Variants of a minibinder against a Fis family transcriptional regulator

The target is a bacterial Fis family transcriptional regulator: MRWENLFADLAAQQEQLEREERRLEVAEHTRAERGQVHLLARLVAAEGGPLRLRVAGVGRVEGLLRDTGTDWLLLDHGGTLSGRGRELLVPLDAVAAVEGLPIRAATEREAGRRLGLTSALRAVSRDRAAVRVHDRWGDHLSGTIDAVLADHLELTRHADDAPRRAEEVRGRVSLPYGAVAMVRRL

The starting minibinder has the sequence: MSEEVLKLAELLKEFEEEFRAWVENSDYSEEKKKEFLERLEKVLEAAEEVLYEMAKNGYVKSKIKKKFYSLFWDAITEVPFGFDFLLEVRGYLN

Co-folded model of the target and the binder:
């Protein structure tokens, strides 16, 4: 019933739709311009929609694209799945593949000015958020980001992240940004 | 009639059918099954708005599209085939 009524309504509206589709020529790029389309511009155009990523050392990651920076993206992975939202901050150079990315790319005006990875990490650090930092080789560490420096971050491990009693020794770990695959806010 | 609008509507109909079958055949409690079906209904209501906007205007306003994606994502979190449908649906929306 729902679908039969919907199809009937759509059929009744068909004629004006066919005339209007020609004008959304959309800033389709010439062949030369297509050769210069950047991944970031396509990600900006895709904000608010679903993406499936392959992330080095992590594997398949799915969610809604909430934000993009000059060299990172933010996924909402789990909305209400476990009764809590999960934000995943992913450096673009950790992304091995993107599935579901539309062809359209944002213009420079649509993209605007965007923050870099260190700015995003400093925001997380200022909030004193507990995070899980995944590296690009399959391991992860949990803690708080204490410093975001020119080419690395410092992570202080939490006791609740630390392995048992032998791990009560508070550890500080320096992670070059190139080693970071993903930062999950806890 | 725009082929894209019809194809999207048929895809969403397929999704509903598979979703309902999956819920019916699941081991979830009756309370949880009702929750799944309530989420599905929200998706279908948002989908109708999307389809009418496409049919009427030839495009879907960003706010309507983002609401639809959010509701769809919320409904499919535990549904093993759901994200594949969502990606395919995205292929029709611009």
């Amino acid at each position: 019933m729902r679908w039969e009524n919907l199809f009937a309504d759509l059929a009744a509206q068909q004629e004006q739709l066919e005339r209007e589709e020609r004008r959304l020529e959309v800033a389709e790029h010439t062949r030369a311009e297509r050769g210069q389309v950047h991944l970031l511009a396509r990600l900006v155009a895709a904000e608010g929609g679903p993406l499936r990523l392959r992330v080095a050392g992590v594997g398949r990651v799915e969610g809604l694209l909430r934000d993009t920076g000059t060299d990172w993206l933010l996924l909402d992975h789990g909305g209400t799945l476990s009764g809590r939202g999960r934000e995943l901050l992913v450096p673009l150079d950790a992304v091995a593949a993107v599935e579901g990315l539309p062809i359209r790319a944002a213009t420079e005006r649509e993209a605007g000015r965007r923050l870099g990875l260190t700015s995003a990490l400093r925001a997380v650090s200022r909030d004193r958020a507990a995070v899980r930092v995944h590296d690009r080789w399959g391991d992860h560490l949990s803690g708080t980001i204490d410093a975001v420096l020119a080419d690395h971050l410092e992570l202080t491990r939490h006791a609740d992240d630390a392995p048992r009693r032998a791990e009560e020794v508070r550890g500080r770990v320096s992670l070059p940004y190139g080693a970071v695959a993903m930062v999950r806010r806890l | 009639m725009s082929e894209e609008v019809l194809k999207l509507a048929e895809l969403l109909k397929e999704f509903e059918e598979e979703f309902r079958a999956w819920v019916e055949n699941s081991d979830y409690s009756e309370e949880k099954k009702k929750e799944f079906l309530e989420r599905l209904e929200k998706v279908l209501e948002a989908a109708e708005e999307v389809l009418y906007e496409m049919a009427k205007n030839g495009y879907v306003k960003s706010k309507i599209k983002k609401k639809f994606y959010s509701l769809f994502w919320d409904a499919i979190t535990e549904v093993p085939f759901g994200f594949d449908f969502l990606l395919e649906v995205r292929g029709y929306l611009n």

All structures and binding outcomes described here are computed predictions rather than measurements.

The first candidate carries Phe83Gln and Arg90Ala in the binder's fourth helix, and is predicted to tie on binding with its parent, the best design so far. Phe83 lies across target Pro50, Leu51, Arg52, Glu62 and Gly63, whereas glutamine holds only Glu62, through packing and a hydrogen bond. Ala90 still touches target Pro50 but gives up the arginine's hydrogen bond to that residue's backbone. New hydrogen bonds from binder Trp73 and Asp74 to a target loop may offset these losses. The starting design remains the parent.

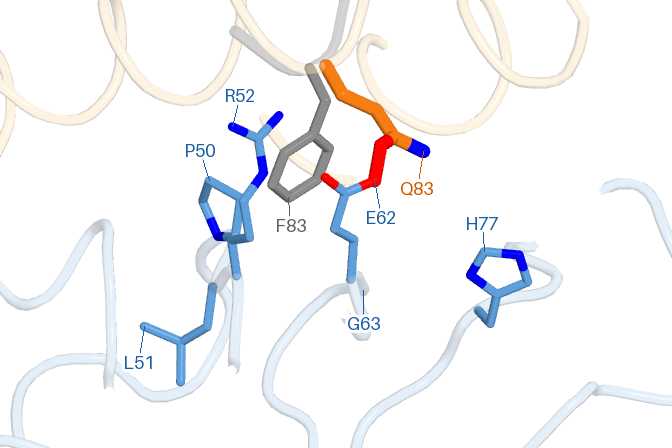
Phe83Gln beside target Pro50, Arg52 and Glu62, with the old side chain gray, the new one orange and target residues blue. The close-ups each come from a single predicted structure, whose polar contacts are dashed; only those that persist from model to model count as bonds in the text.

Tyr69Val with Leu86Tyr is expected to weaken the complex. In the binder's third helix, Tyr69 covers target Gly49 and Pro50, but the shorter valine reaches only the proline. Tyr86 meets that same proline, as the leucine does, while binder Lys66 and Leu87 lose contacts nearby. Poorer coverage of this strand is a plausible cause, and the pair is set aside.

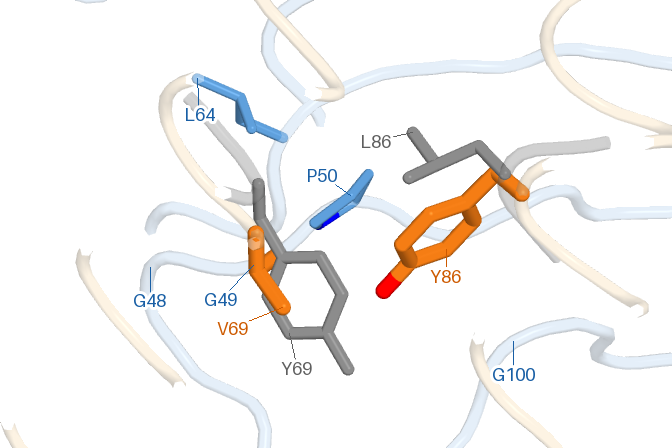
Tyr69Val and Leu86Tyr with target Gly48, Gly49 and Pro50.

With Leu6Val and Tyr69Gln, predicted affinity decreases. Binder Leu6, in the first helix, rests against target Phe7, which valine only grazes. Gln69 exchanges the ring's packing on target Gly49 and Pro50 for a hydrogen bond to the backbone of Gly48. Both replacements remove nonpolar contact, and new interactions with target Asp76 and Leu81 apparently fail to compensate.

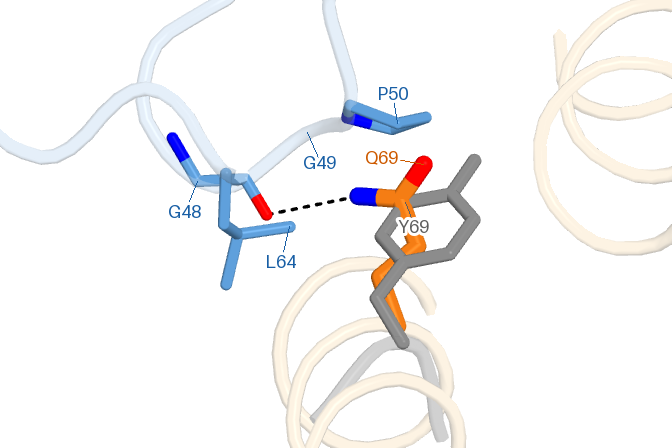
Tyr69Gln with target Gly48, Gly49 and Pro50.

Against the parent, the candidate bearing Lys66Asn and Leu87Asn is predicted to lose on binding. Asn66 preserves the contact with target Gly48. Asn87, however, abandons the leucine's seat on target Pro50 and Arg52 and merely brushes Gly100. The contacts point to the loss of a hydrophobic side chain at position 87, although the replacements are not tested separately.

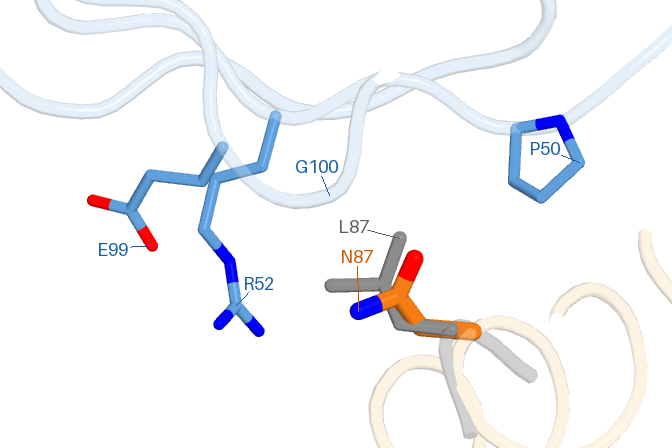
Leu87Asn with target Pro50, Arg52 and Gly100.

Phe83Ser together with Arg90Met is expected to loosen the complex. Serine forms hydrogen bonds to target Arg52 and Glu62 in place of the ring's broad packing. Methionine touches target Pro50 and Gly100 but cannot donate the arginine's hydrogen bond, and binder Leu87 slips off Pro50. Here the new polar contacts seem a poor exchange for covering the strand surface.

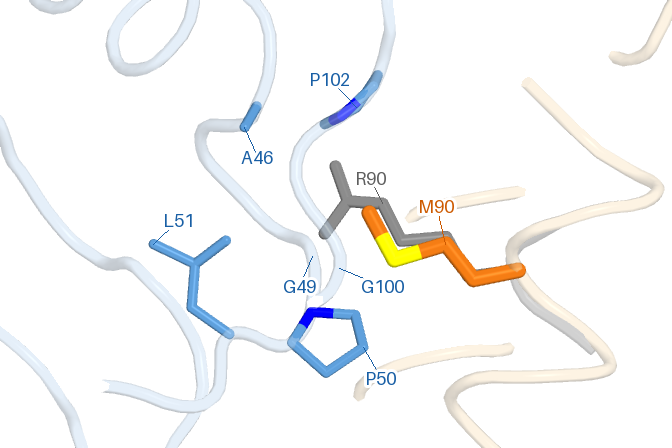
Arg90Met with target Gly49, Pro50, Gly100 and Pro102.

For the Asn57Tyr and Leu86Ser candidate, computed affinity falls steeply. In the parent, Asn57 has no stable contact with the target, while Leu86 sits against target Pro50. The candidate cannot be placed reliably on the target, so its contacts offer no explanation. Serine may undermine the hydrophobic patch around the proline, but an effect of the new tyrosine cannot be excluded.

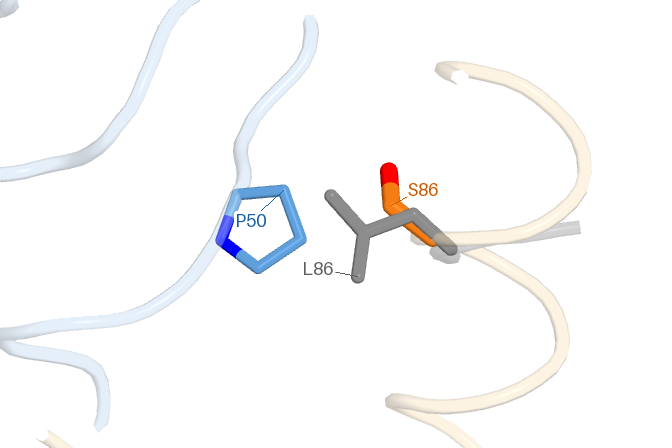
Leu86Ser with target Pro50.

Tyr69Phe combined with Trp73His is predicted to win on binding over the parent. Phe69 keeps a ring on target Gly49 and Pro50. One turn along the third helix, Trp73 spans target Gly63, Leu64, His77 and Gly78, whereas histidine settles on Leu64 and Asp76. The smaller ring may fit better beside the target's loop, though the contacts do not clearly account for the gain and neither replacement is isolated. This candidate becomes the parent.

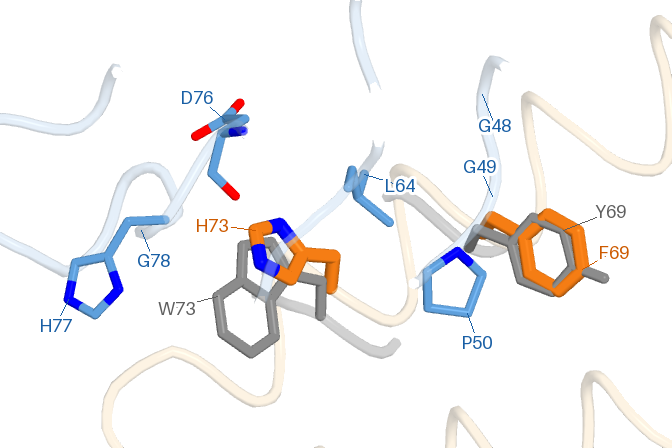
Trp73His and Tyr69Phe with target Gly49, Pro50, Leu64 and Asp76.

Lys13Arg and Ser70Glu are expected to strengthen the complex. Lys13 lies against target Trp3, and the longer arginine also reaches Phe7. Ser70 scarcely meets target Leu64 and Arg66, while glutamate has the length and charge to form a salt bridge with Arg66. Binder Tyr52 also gains contact with target Gln13. Either replacement could contribute, and both are carried forward.

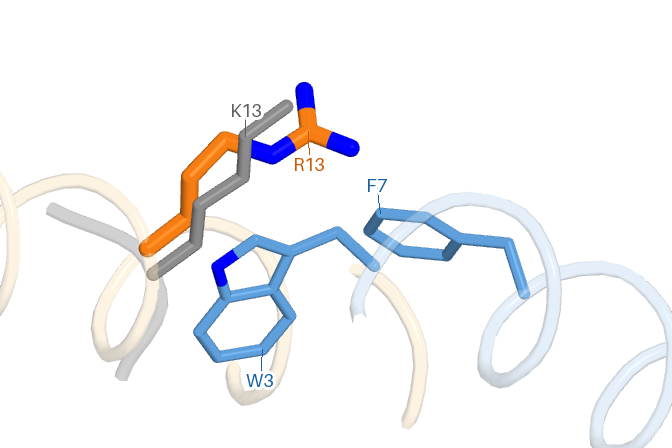
Lys13Arg with target Trp3 and Phe7.

With Arg13Tyr and Leu87Asp, modelled affinity drops far below that of the parent. No trustworthy bound arrangement emerges, so only the old contacts are informative: Arg13 on target Trp3 and Phe7, and Leu87 on target Pro50, Leu51 and Arg52. Burying a carboxylate at the leucine's site would probably be costly, in keeping with the earlier loss involving asparagine there, although Tyr13 may share responsibility.

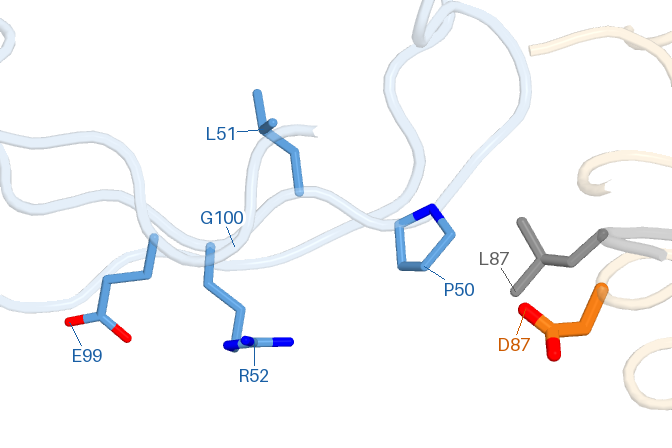
Leu87Asp with target Pro50, Leu51 and Arg52.

Compared with the parent, Phe69Tyr with Arg90Ala comes out ahead on predicted binding. The restored tyrosine covers target Gly49 and Pro50 just as phenylalanine does. Ala90 keeps target Pro50 but releases Pro102, which binder Asn94 now touches. A small residue may let the end of the binder settle closer, yet Arg90Ala also appears in the first candidate's tie and cannot take sole credit. Both replacements pass into the new parent.

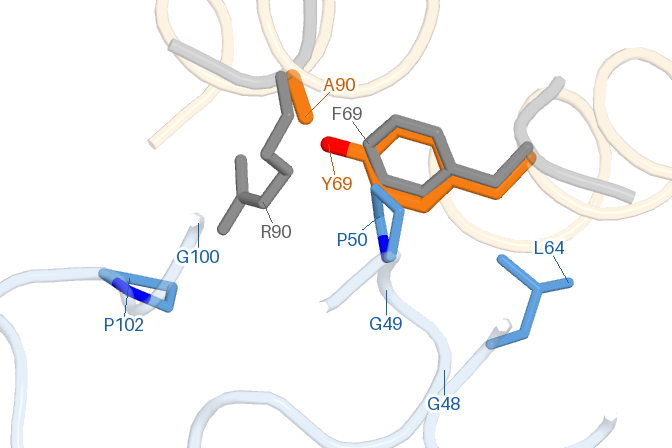
Phe69Tyr and Arg90Ala with target Gly49, Pro50 and Pro102.

Val5Trp and Arg13Leu are expected to leave the strength of the complex about unchanged. Trp5 adds target Phe7 to the valine's contact with Leu10, and Leu13 touches target Arg2 as well as Trp3. Binder Glu16 gains a salt bridge to Arg2 but loses its hydrogen bond to Trp3, while binder Glu48 loses its own bridge to Arg2. Gains and losses seem to cancel, and the parent is retained.

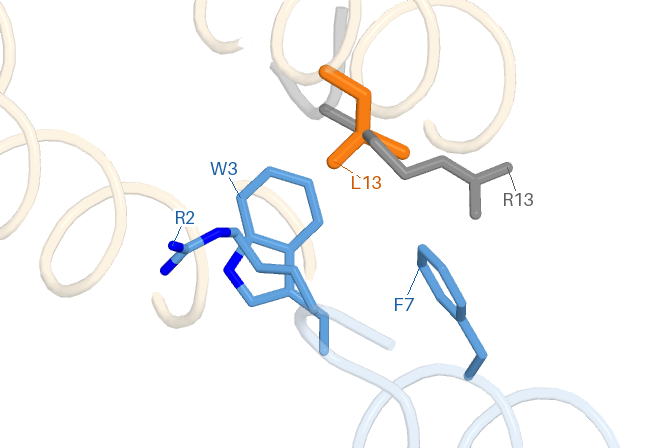
Arg13Leu with target Arg2, Trp3 and Phe7.

In the Leu44Trp and Lys66Gln candidate, predicted affinity is roughly maintained. Tryptophan, in the second helix, meets target Arg2 and Trp3 as leucine does, so its bulk finds no new partner. Gln66 stays on target Gly48 and adds a hydrogen bond to its backbone, but the salt bridge between binder Glu48 and target Arg2 disappears. Neither replacement is kept.

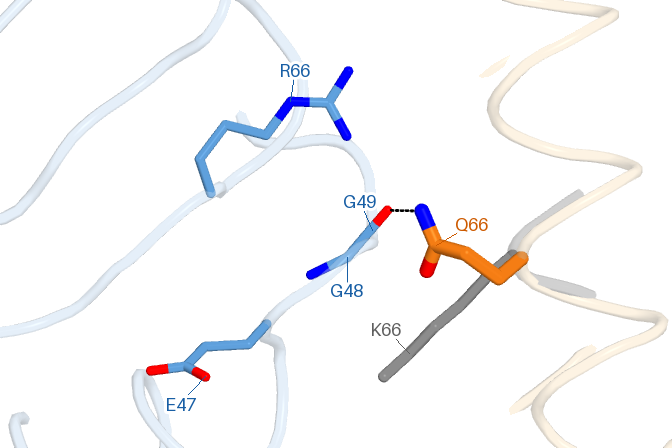
Lys66Gln with target Glu47, Gly48 and Gly49.

Tyr69Phe paired with His73Tyr is predicted to bind less well than the parent. Position 69 keeps the same partners. Tyr73 still rests on target Leu64 but lacks the hydrogen bond that histidine makes, in this parent, to the backbone of target His77. That bond may explain the difference, although removal of the hydroxyl at position 69 could also matter.

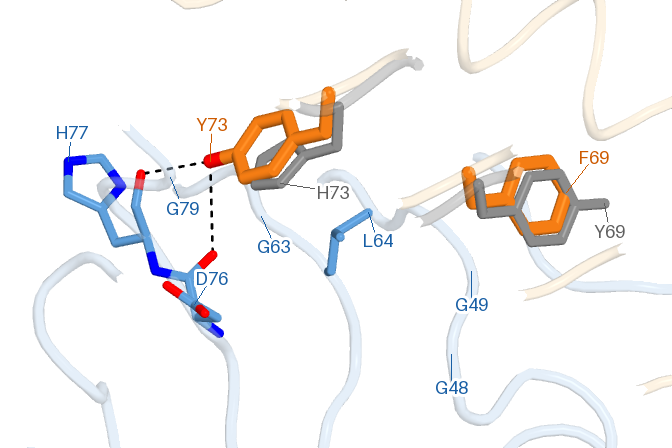
His73Tyr and Tyr69Phe with target Gly49, Leu64 and His77.

Leu44His with Leu51Ile is expected to make little difference to binding. His44 preserves the packing on target Arg2 and Trp3 and forms a hydrogen bond to Arg2, whose salt bridge with binder Glu48 is lost. Binder Ile51 adds target Trp3 to the leucine's contacts with Leu6 and Leu10. This face of the second helix appears tolerant of such exchanges, and the parent stands.

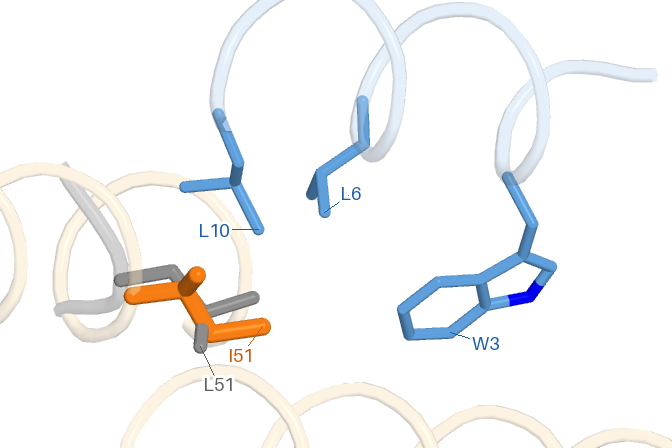
Leu51Ile with target Trp3, Leu6 and Leu10.

With Arg13Lys and Glu70Ala, computed affinity holds about level. Lysine touches target Trp3 and Phe7, where this parent's arginine touches only Trp3. Alanine forfeits the salt bridge to target Arg66 and just skims Leu64. The bridge may therefore be dispensable here, or its loss may be balanced at position 13. The parent keeps Arg13 and Glu70.

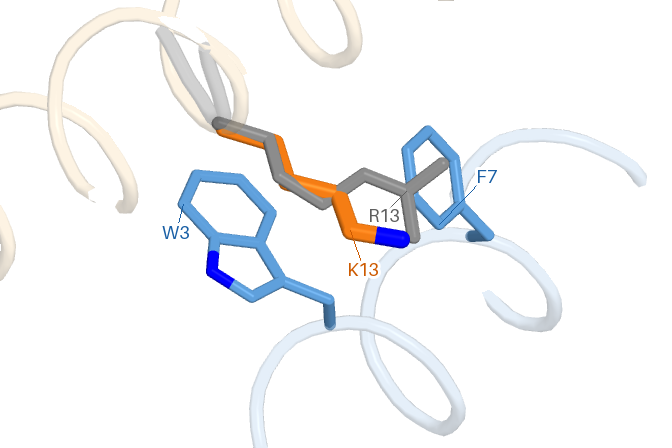
Arg13Lys with target Trp3 and Phe7.

Against the parent, Tyr52Lys with Asn94Asp ties on predicted binding. Tyr52 lies along target Leu6, Asp9, Leu10 and Gln13 and forms a hydrogen bond to Asp9. Lysine substitutes a salt bridge with Asp9 and a backbone hydrogen bond to Gln13, which may repay the lost packing. Asp94 touches target Pro102 as the asparagine does. The pair is not adopted.

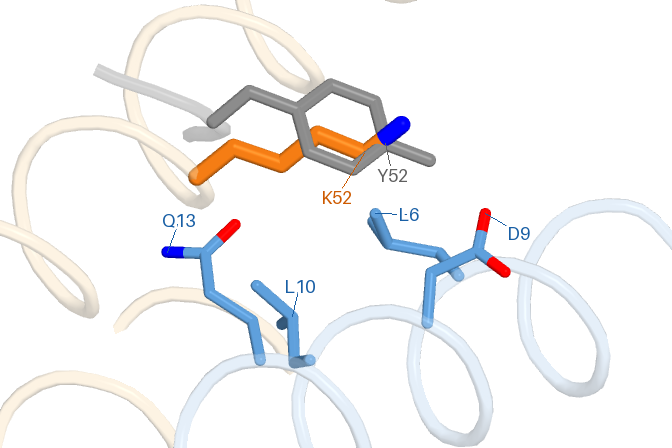
Tyr52Lys with target Leu6, Asp9, Leu10 and Gln13.

The best design overall is the tenth candidate, which differs from the start by Lys13Arg, Ser70Glu, Trp73His and Arg90Ala and is predicted to bind far better: MSEEVLKLAELLREFEEEFRAWVENSDYSEEKKKEFLERLEKVLEAAEEVLYEMAKNGYVKSKIKKKFYELFHDAITEVPFGFDFLLEVAGYLN

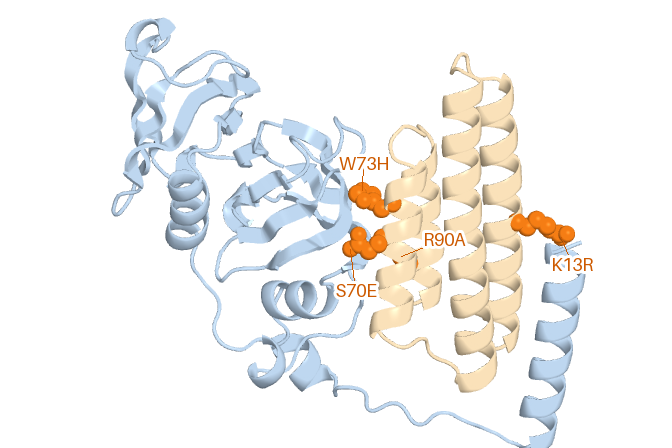
The final complex, with the target pale blue, the binder pale orange and side chains that differ from the start as orange spheres.

Taken together, the predictions favor a binder that covers both the target's N-terminal helix and the strands around its Pro50, although paired replacements make each preference an inference. On the helix, target Trp3, Leu6, Phe7 and Leu10 take mostly nonpolar packing from binder positions 5, 6, 9, 12, 13, 44, 51 and 52, while binder Glu41 and Glu48 pair with target Arg2. This side accepts varied side chains, including either tyrosine or lysine opposite target Asp9.

The strands appear more selective. There the predictions favor an aromatic ring at binder position 69 and leucines at 86 and 87, with Phe83 supplying broad packing and alanine sufficing at 90. Histidine at 73 suits the site beside target Leu64 and His77, and glutamate at 70 complements target Arg66 without seeming essential. The changes to avoid are removal of the ring at 69 and, above all, small polar or charged residues at 86 or 87, which accompany the largest predicted losses in binding.